Side-chain swaps in a nanobody against an Smr domain-containing protein

The target, an Smr domain-containing protein or one domain of it: MSSHILDLHGYRHHEVDLAVENFIYLNQEEMPLTIICGNSEKMLSLVRIVLDRSNAEYYDGEGYEYGQIKVHRLI

The starting nanobody: EVKLVESGGGLVQPGGSLRLSCAASGSSSSLLIMGWYRQTPGKQRDLVADITILGSTYYGDSVKGRFTISRDNTKNTVYLQMNSLKPEDTAVYYCYGRLSVGAEYWGQGTQVTVSS

A model of the two together, with the target as the first chain:
């Protein structure tokens, strides 16, 4: 029931595109959503590519929330 | 806790077909991704196919065009239609499921044997 959080720890890279796209469309009524990418710049970049492609409004987490991306809406 | 139960494995001749099923039960959380991996002794599990809640699919290169994954969300069940089976498809096939919060679950596996 964690409809607000997608935690990508342990996800394989081929799973990321599938997971992010499905997660934001399934939970668009529950925004803002949090995507936890960890300390991986590669994972952050992959997620941003998917979010850009999906026309999502998102912001990077700062400070304590580094490695997270907050998705506020689909445009 | 999610429990995954596979069925449909068995012995088949080359060129034959099998259909695997895997039903999920337990947790009220939806499995964002369900799929199949396979393993032969002494090797790592290899991806066969994935499918998401919305129906997006991804196939391993060795099975593209021969295998089709599908999913019935009302039954929390994933299916793998395996056509044009070859001896190299012989393996234990594991169902798996992945939650949005990182956790993954595995079935006990079902043996598929393709032999003359």
């Amino acid at each position: 029931m964690s409809s607000h959080i997608l935690d990508l720890h342990g996800y394989r890279h081929h799973e990321v595109d599938l997971a992010v796209e499905n997660f934001i469309y399934l939970n668009q009524e529950e925004m803002p959503l949090t995507i936890i990418c960890g300390n991986s710049e590669k994972m952050l970049s992959l997620v941003r590519i998917v979010l850009d492609r999906s026309n999502a409004e998102y912001y990077d987490g700062e400070g304590y929330e580094y490695g997270q991306i907050k998705v506020h809406r689909l445009i | 806790e999610v429990k995954l139960v596979e069925s449909g494995g068995g012995l088949v001749q080359p060129g034959g077909s099998l259909r695997l099923s895997c039903a999920a039960s337990g947790s009220s959380s939806s499995l964002l991704i369900m799929g199949w991996y396979r393993q032969t002794p002494g090797k790592q599990r290899d991806l066969v196919a994935d499918i998401t809640i919305l129906g997006s699919t991804y196939y391993g290169d060795s099975v593209k065009g021969r295998f089709t994954i599908s999913r019935d969300n009302t039954k929390n069940t994933v299916y793998l239609q395996m056509n044009s089976l070859k001896p190299e498809d012989t393996a234990v096939y594991y169902c798996y499921g992945r939650l949005s919060v990182g956790a993954e679950y595995w079935g006990q596996g079902t043996q598929v044997t393709v032999s003359s």

The target's site comprises a strand (I5, L6, D7), a loop (H9 to R12) and a helical surface (H14, E15, L18, A19, N22, F23, Y25, L26). Numbering runs sequentially along each chain, without an antibody scheme. Every structure here is modeled, so every effect on binding is a prediction, not a measurement.

1. The predicted verdict on L32->I/L54->I is reduced binding. In the starting design, CDR1's L32 rests on target A19, while CDR2's L54 lies against target N22 and L26. The mutant has no reliable pose. Isoleucine branches nearer the backbone and may fit less well, but either swap could be responsible.

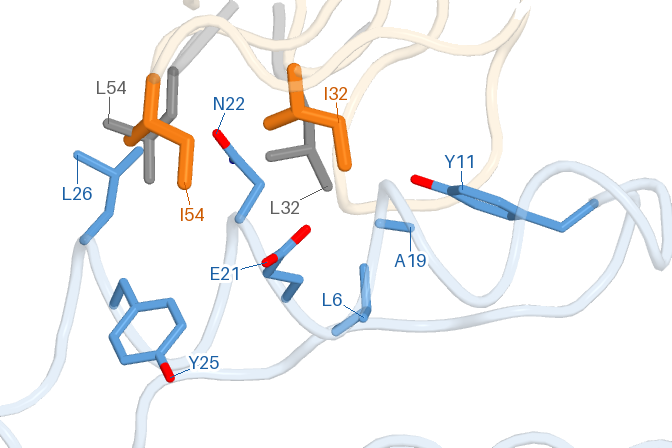
L32->I/L54->I near target A19, N22 and L26, with old side chains gray, new ones orange and target residues blue. Here and below, any dashes link polar atoms that lie close in one sampled model; the description keeps to bonds found in a majority of the models.

2. Modeling places T52->L far below the best design so far. CDR2's T52 touches target L18 and N22 and hydrogen-bonds to the latter. Leucine cannot make that side-chain bond, which may matter in this background, though the mutant's placement is too uncertain to tell.

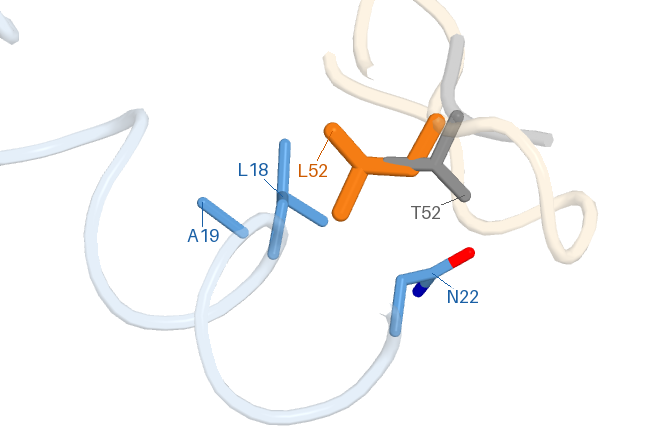
T52->L overlaid on the earlier pose, beside target L18, A19 and N22.

3. If Y96->F is introduced, the forecast is much weaker binding. The swap removes the hydroxyl through which CDR3's Y96 hydrogen-bonds to target E15. No dependable pose emerges, so blaming that bond is only a guess.

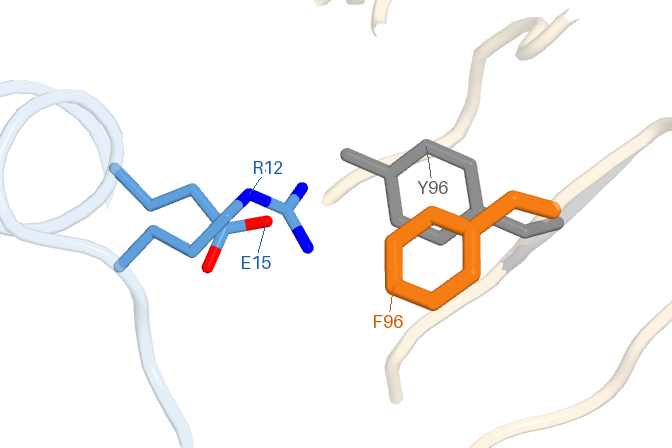
Y96->F with target R12 and E15.

4. According to the prediction, L99->A binds better than the starting design, and it is carried forward. Either CDR3 residue hydrogen-bonds to target Y11 through its backbone. Binder Y96 now also bonds to target R12 and packs against R12 and E15, so the smaller side chain may let the loop settle more snugly.

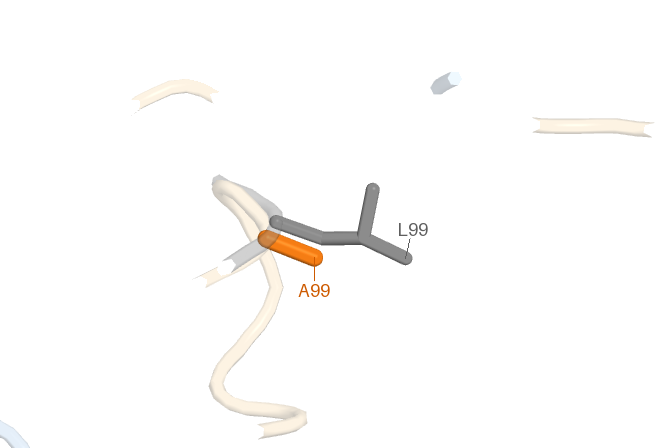
L99->A, with no target residue near enough to draw.

5. The computed verdict on L31->D is greatly reduced binding. CDR1's L31 has no consistent contact with the target, and the mutant cannot be placed with confidence, so contacts offer no explanation. A charge here might disturb the loop itself.

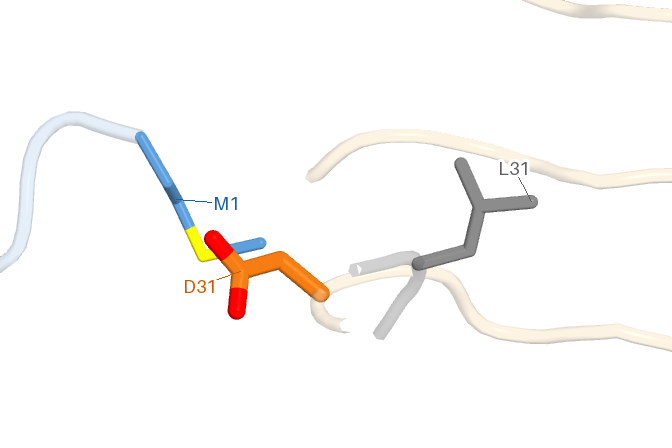
L31->D overlaid on the earlier pose, with target M1.

6. R98->G is predicted to fall far below the best design so far. CDR3's R98 forms a salt bridge with target E15, hydrogen-bonds to the backbone of G10 and lies against Y11. Glycine has no side chain to do these jobs, which plausibly explains why no convincing pose remains.

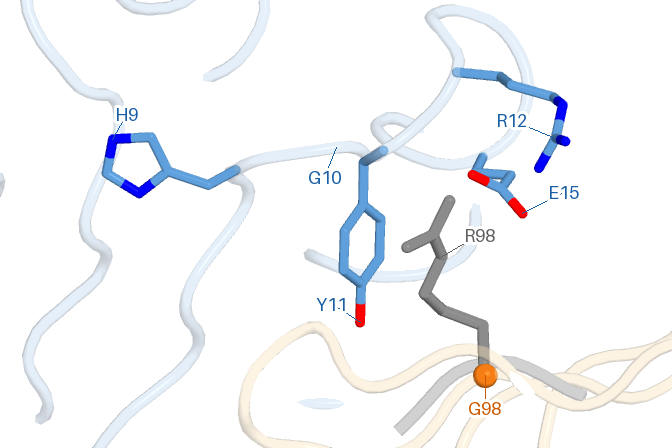
R98->G overlaid on the earlier pose, near target G10, Y11, R12 and E15.

7. With L32->T/A99->M, binding is expected to be severely impaired. Binder T32 gives up leucine's packing on target A19 and only grazes N22, while binder T52 loses its hydrogen bond to N22. Binder M99 keeps the backbone bond to target Y11. Lost hydrophobic contact and added bulk are both possible causes.

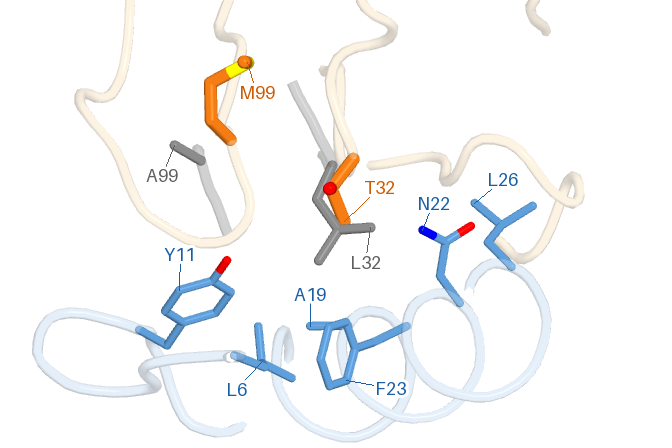
L32->T/A99->M with target residues including Y11, A19 and N22.

8. The S100->F mutant is predicted to bind better than the best design so far, and takes its place. CDR3's position 100 keeps its backbone hydrogen bond with target D7, and the new ring packs against target F23 and L26. Binder V101 also comes to rest on D7. Covering a hydrophobic patch that serine leaves untouched is the likely benefit.

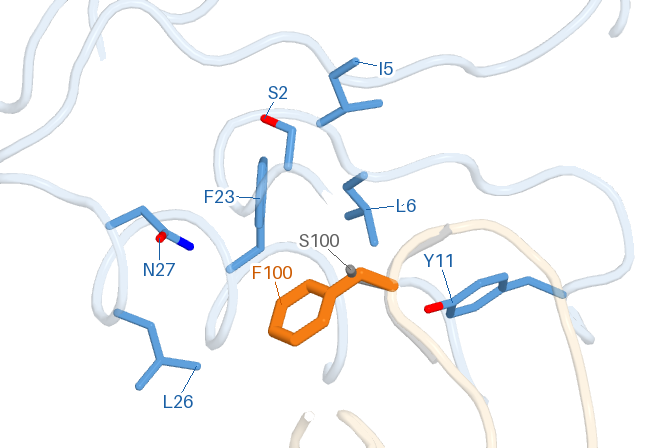
S100->F with target residues including L6, F23 and L26.

9. The modeled verdict on S56->I/A99->V is sharply reduced binding. CDR2's S56 only brushes target L18 and N22, and binder A99 bonds to target Y11 through its backbone. Both swaps add branched bulk, and no trustworthy pose results. Crowding is plausible at either position.

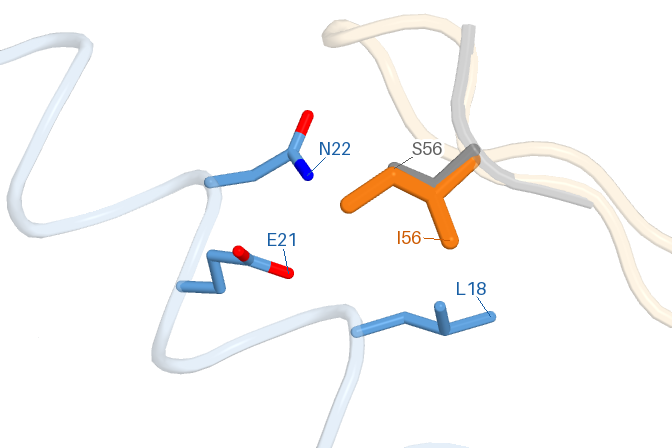
S56->I overlaid on the earlier pose, near target L18, E21 and N22.

10. The prediction puts T57->Y about level with the best design so far, which stays unchanged. Both CDR2 side chains only skim target L18, so the ring seems to find little to grip. Binder F100 picks up contact with target L6, to no evident benefit.

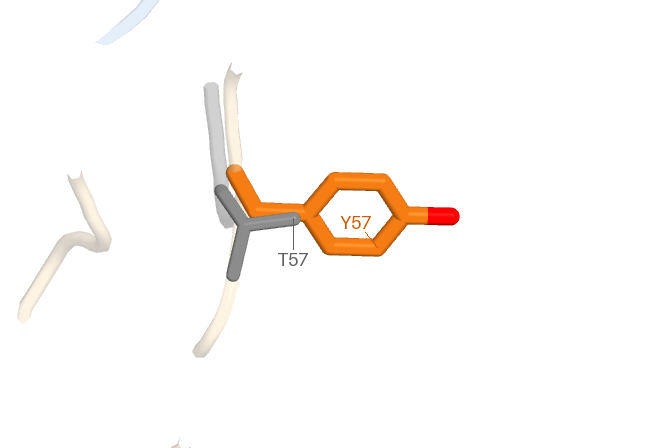
T57->Y, with no target residue within drawing range.

11. If F100->Y/E104->Q is introduced, the forecast is impaired binding. Binder Y100 keeps the backbone bond with target D7 but no longer packs on F23 and L26. At CDR3's position 104, a salt bridge with target R12 becomes a neutral hydrogen bond. A hydroxyl may suit the hydrophobic patch poorly, and the lost charge may also cost something.

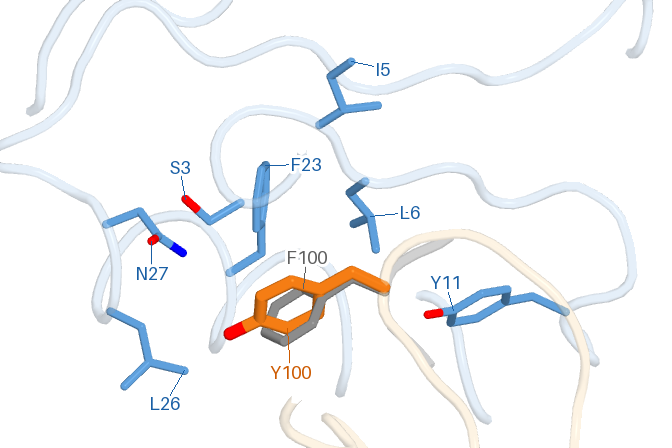
F100->Y with target residues including L6, F23 and L26.

12. According to the prediction, T52->L/Y96->F outperforms the best design so far, and both swaps are kept. Binder L52 packs on target L18 and N22, and F96 on target E15, each without its predecessor's hydrogen bond. Binder L32, L54 and S56 gain packing on target Y11, Y25 and L18, respectively. Each swap fared very badly alone in the starting design, so those hydrogen bonds appear dispensable in this setting, perhaps because A99 and F100 now steady the interface.

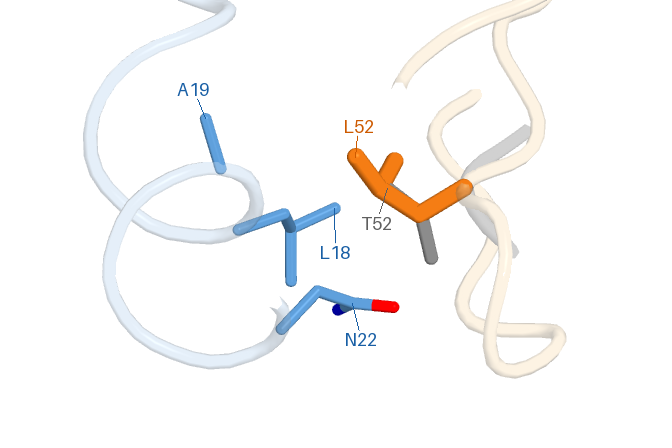
T52->L beside target L18, A19 and N22.

13. The predicted verdict on D50->L/L52->Q is much weaker binding. CDR2's D50 sits near the like charge of target E15 but hydrogen-bonds to H14. Leucine trades that bond for packing on target L18, whose backbone gains a bond from binder Q52. Binder L54 loses its hold on target N22, and framework Y37 shifts from target R12 to H14. The new contacts apparently fail to compensate, though the swaps cannot be judged separately.

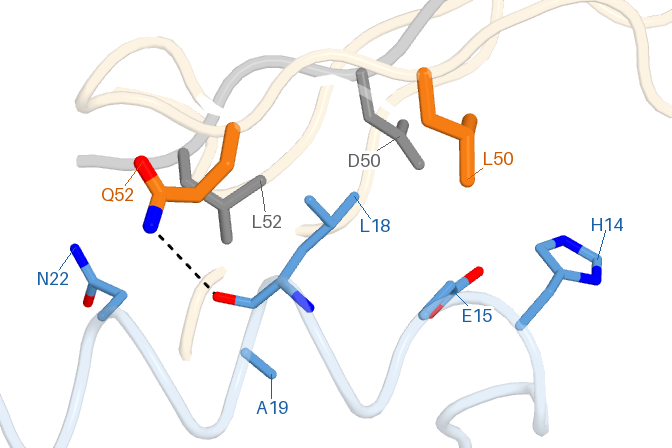
D50->L/L52->Q with target H14, E15, L18, A19 and N22.

14. Modeling ranks R98->S far below the best design so far. Serine still touches target Y11 but loses the salt bridge with E15 and the bond to G10. Binder L54 also slips off target Y25 and L26. Together with the glycine mutant, this suggests that arginine's reach and charge outweigh any repulsion from nearby target R12.

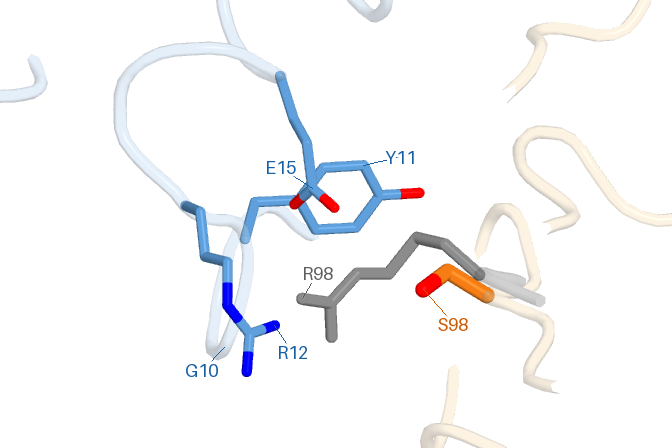
R98->S with target G10, Y11, R12 and E15.

15. With F96->Y, binding is expected to stay about the same, and the design keeps F96. The restored hydroxyl hydrogen-bonds to target R12 and E15 without a clear gain, perhaps because these bonds merely replace ones to water. This points to binder L52 as the likelier source of the improvement in mutant 12.

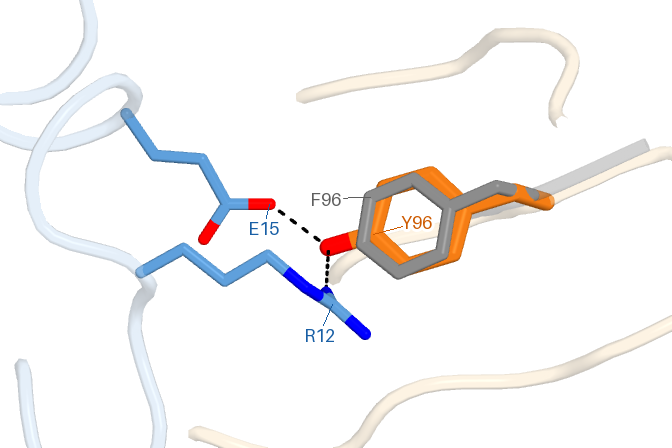
F96->Y with target R12 and E15.

16. The T57->S/G102->L mutant is predicted to bind far worse than the best design so far. Binder position 57 loses only a glancing contact with target L18. CDR3's L102 loses glycine's backbone bond with target D7 and only grazes D7 and H9. That makes it the stronger suspect, since glycine allows backbone shapes that leucine resists, but neither swap is tested alone.

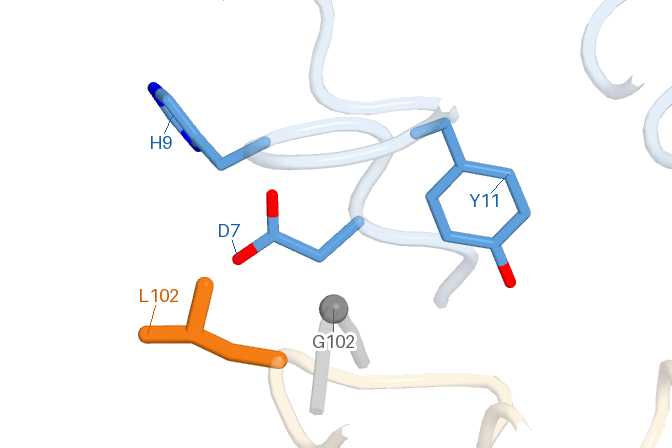
G102->L with target D7, H9 and Y11.

17. The computed verdict on I33->R is greatly reduced binding. CDR1's I33 packs against target E15, and although arginine might seem a natural partner for that acid, the mutant has no credible pose. A long cation may be hard to accommodate near target R12 and binder R98, which already pairs with E15.

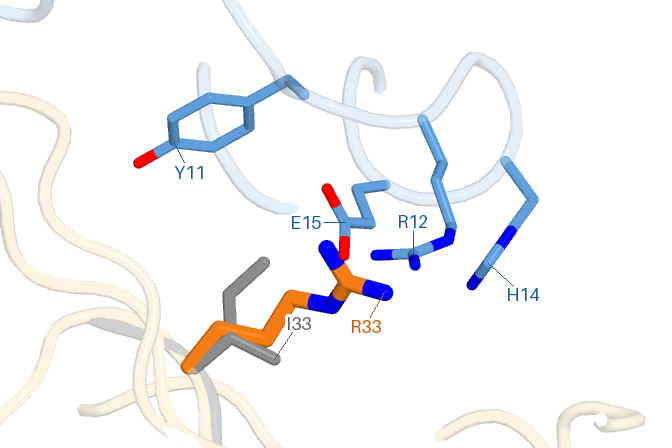
I33->R overlaid on the earlier pose, near target Y11, R12, H14 and E15.

The best design overall is mutant 12, carrying T52->L/Y96->F/L99->A/S100->F. Its interface is modeled with confidence, and it is predicted to bind far better than the starting nanobody.

Its sequence: EVKLVESGGGLVQPGGSLRLSCAASGSSSSLLIMGWYRQTPGKQRDLVADILILGSTYYGDSVKGRFTISRDNTKNTVYLQMNSLKPEDTAVYYCFGRAFVGAEYWGQGTQVTVSS

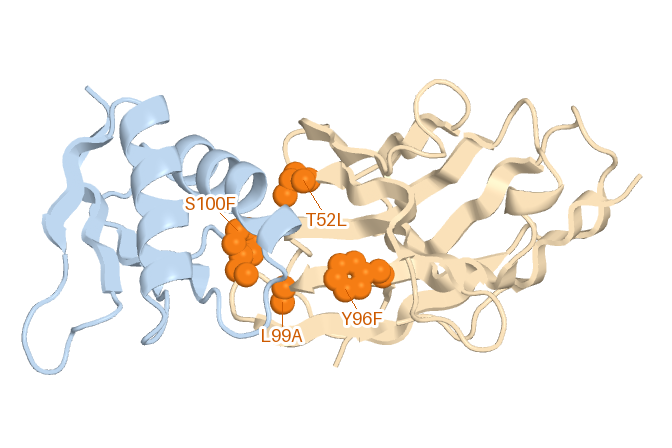
The final complex, with the target pale blue, the binder pale orange and side chains that differ from the start as orange spheres.

Against the target's helical surface, the predictions favor hydrophobic packing: binder F100 on F23 and L26, binder L54 on N22, Y25 and L26, and binder L32 on A19. Binder L52 suits target L18 and N22, but is favored only in a design that already has A99 and F100.

Around the target's loop and strand, they favor specific polar partners. Binder R98 has the clearest support, reaching target E15 and G10. The best design also pairs binder E104 with target R12 and binder D50 with target H14, and bonds to target D7 through the backbones of F100 and G102, though changes at 50, 102 and 104 are tested only in pairs. Binder position 99 does best with small alanine, 96 accepts either F or Y in the final background, and 57 tolerates tyrosine without gain.

The predictions argue against shortening binder R98 or putting aspartate at 31 or arginine at 33. Less certainly, they discourage bulk at 99 or 102 and polar replacements for L32 or F100.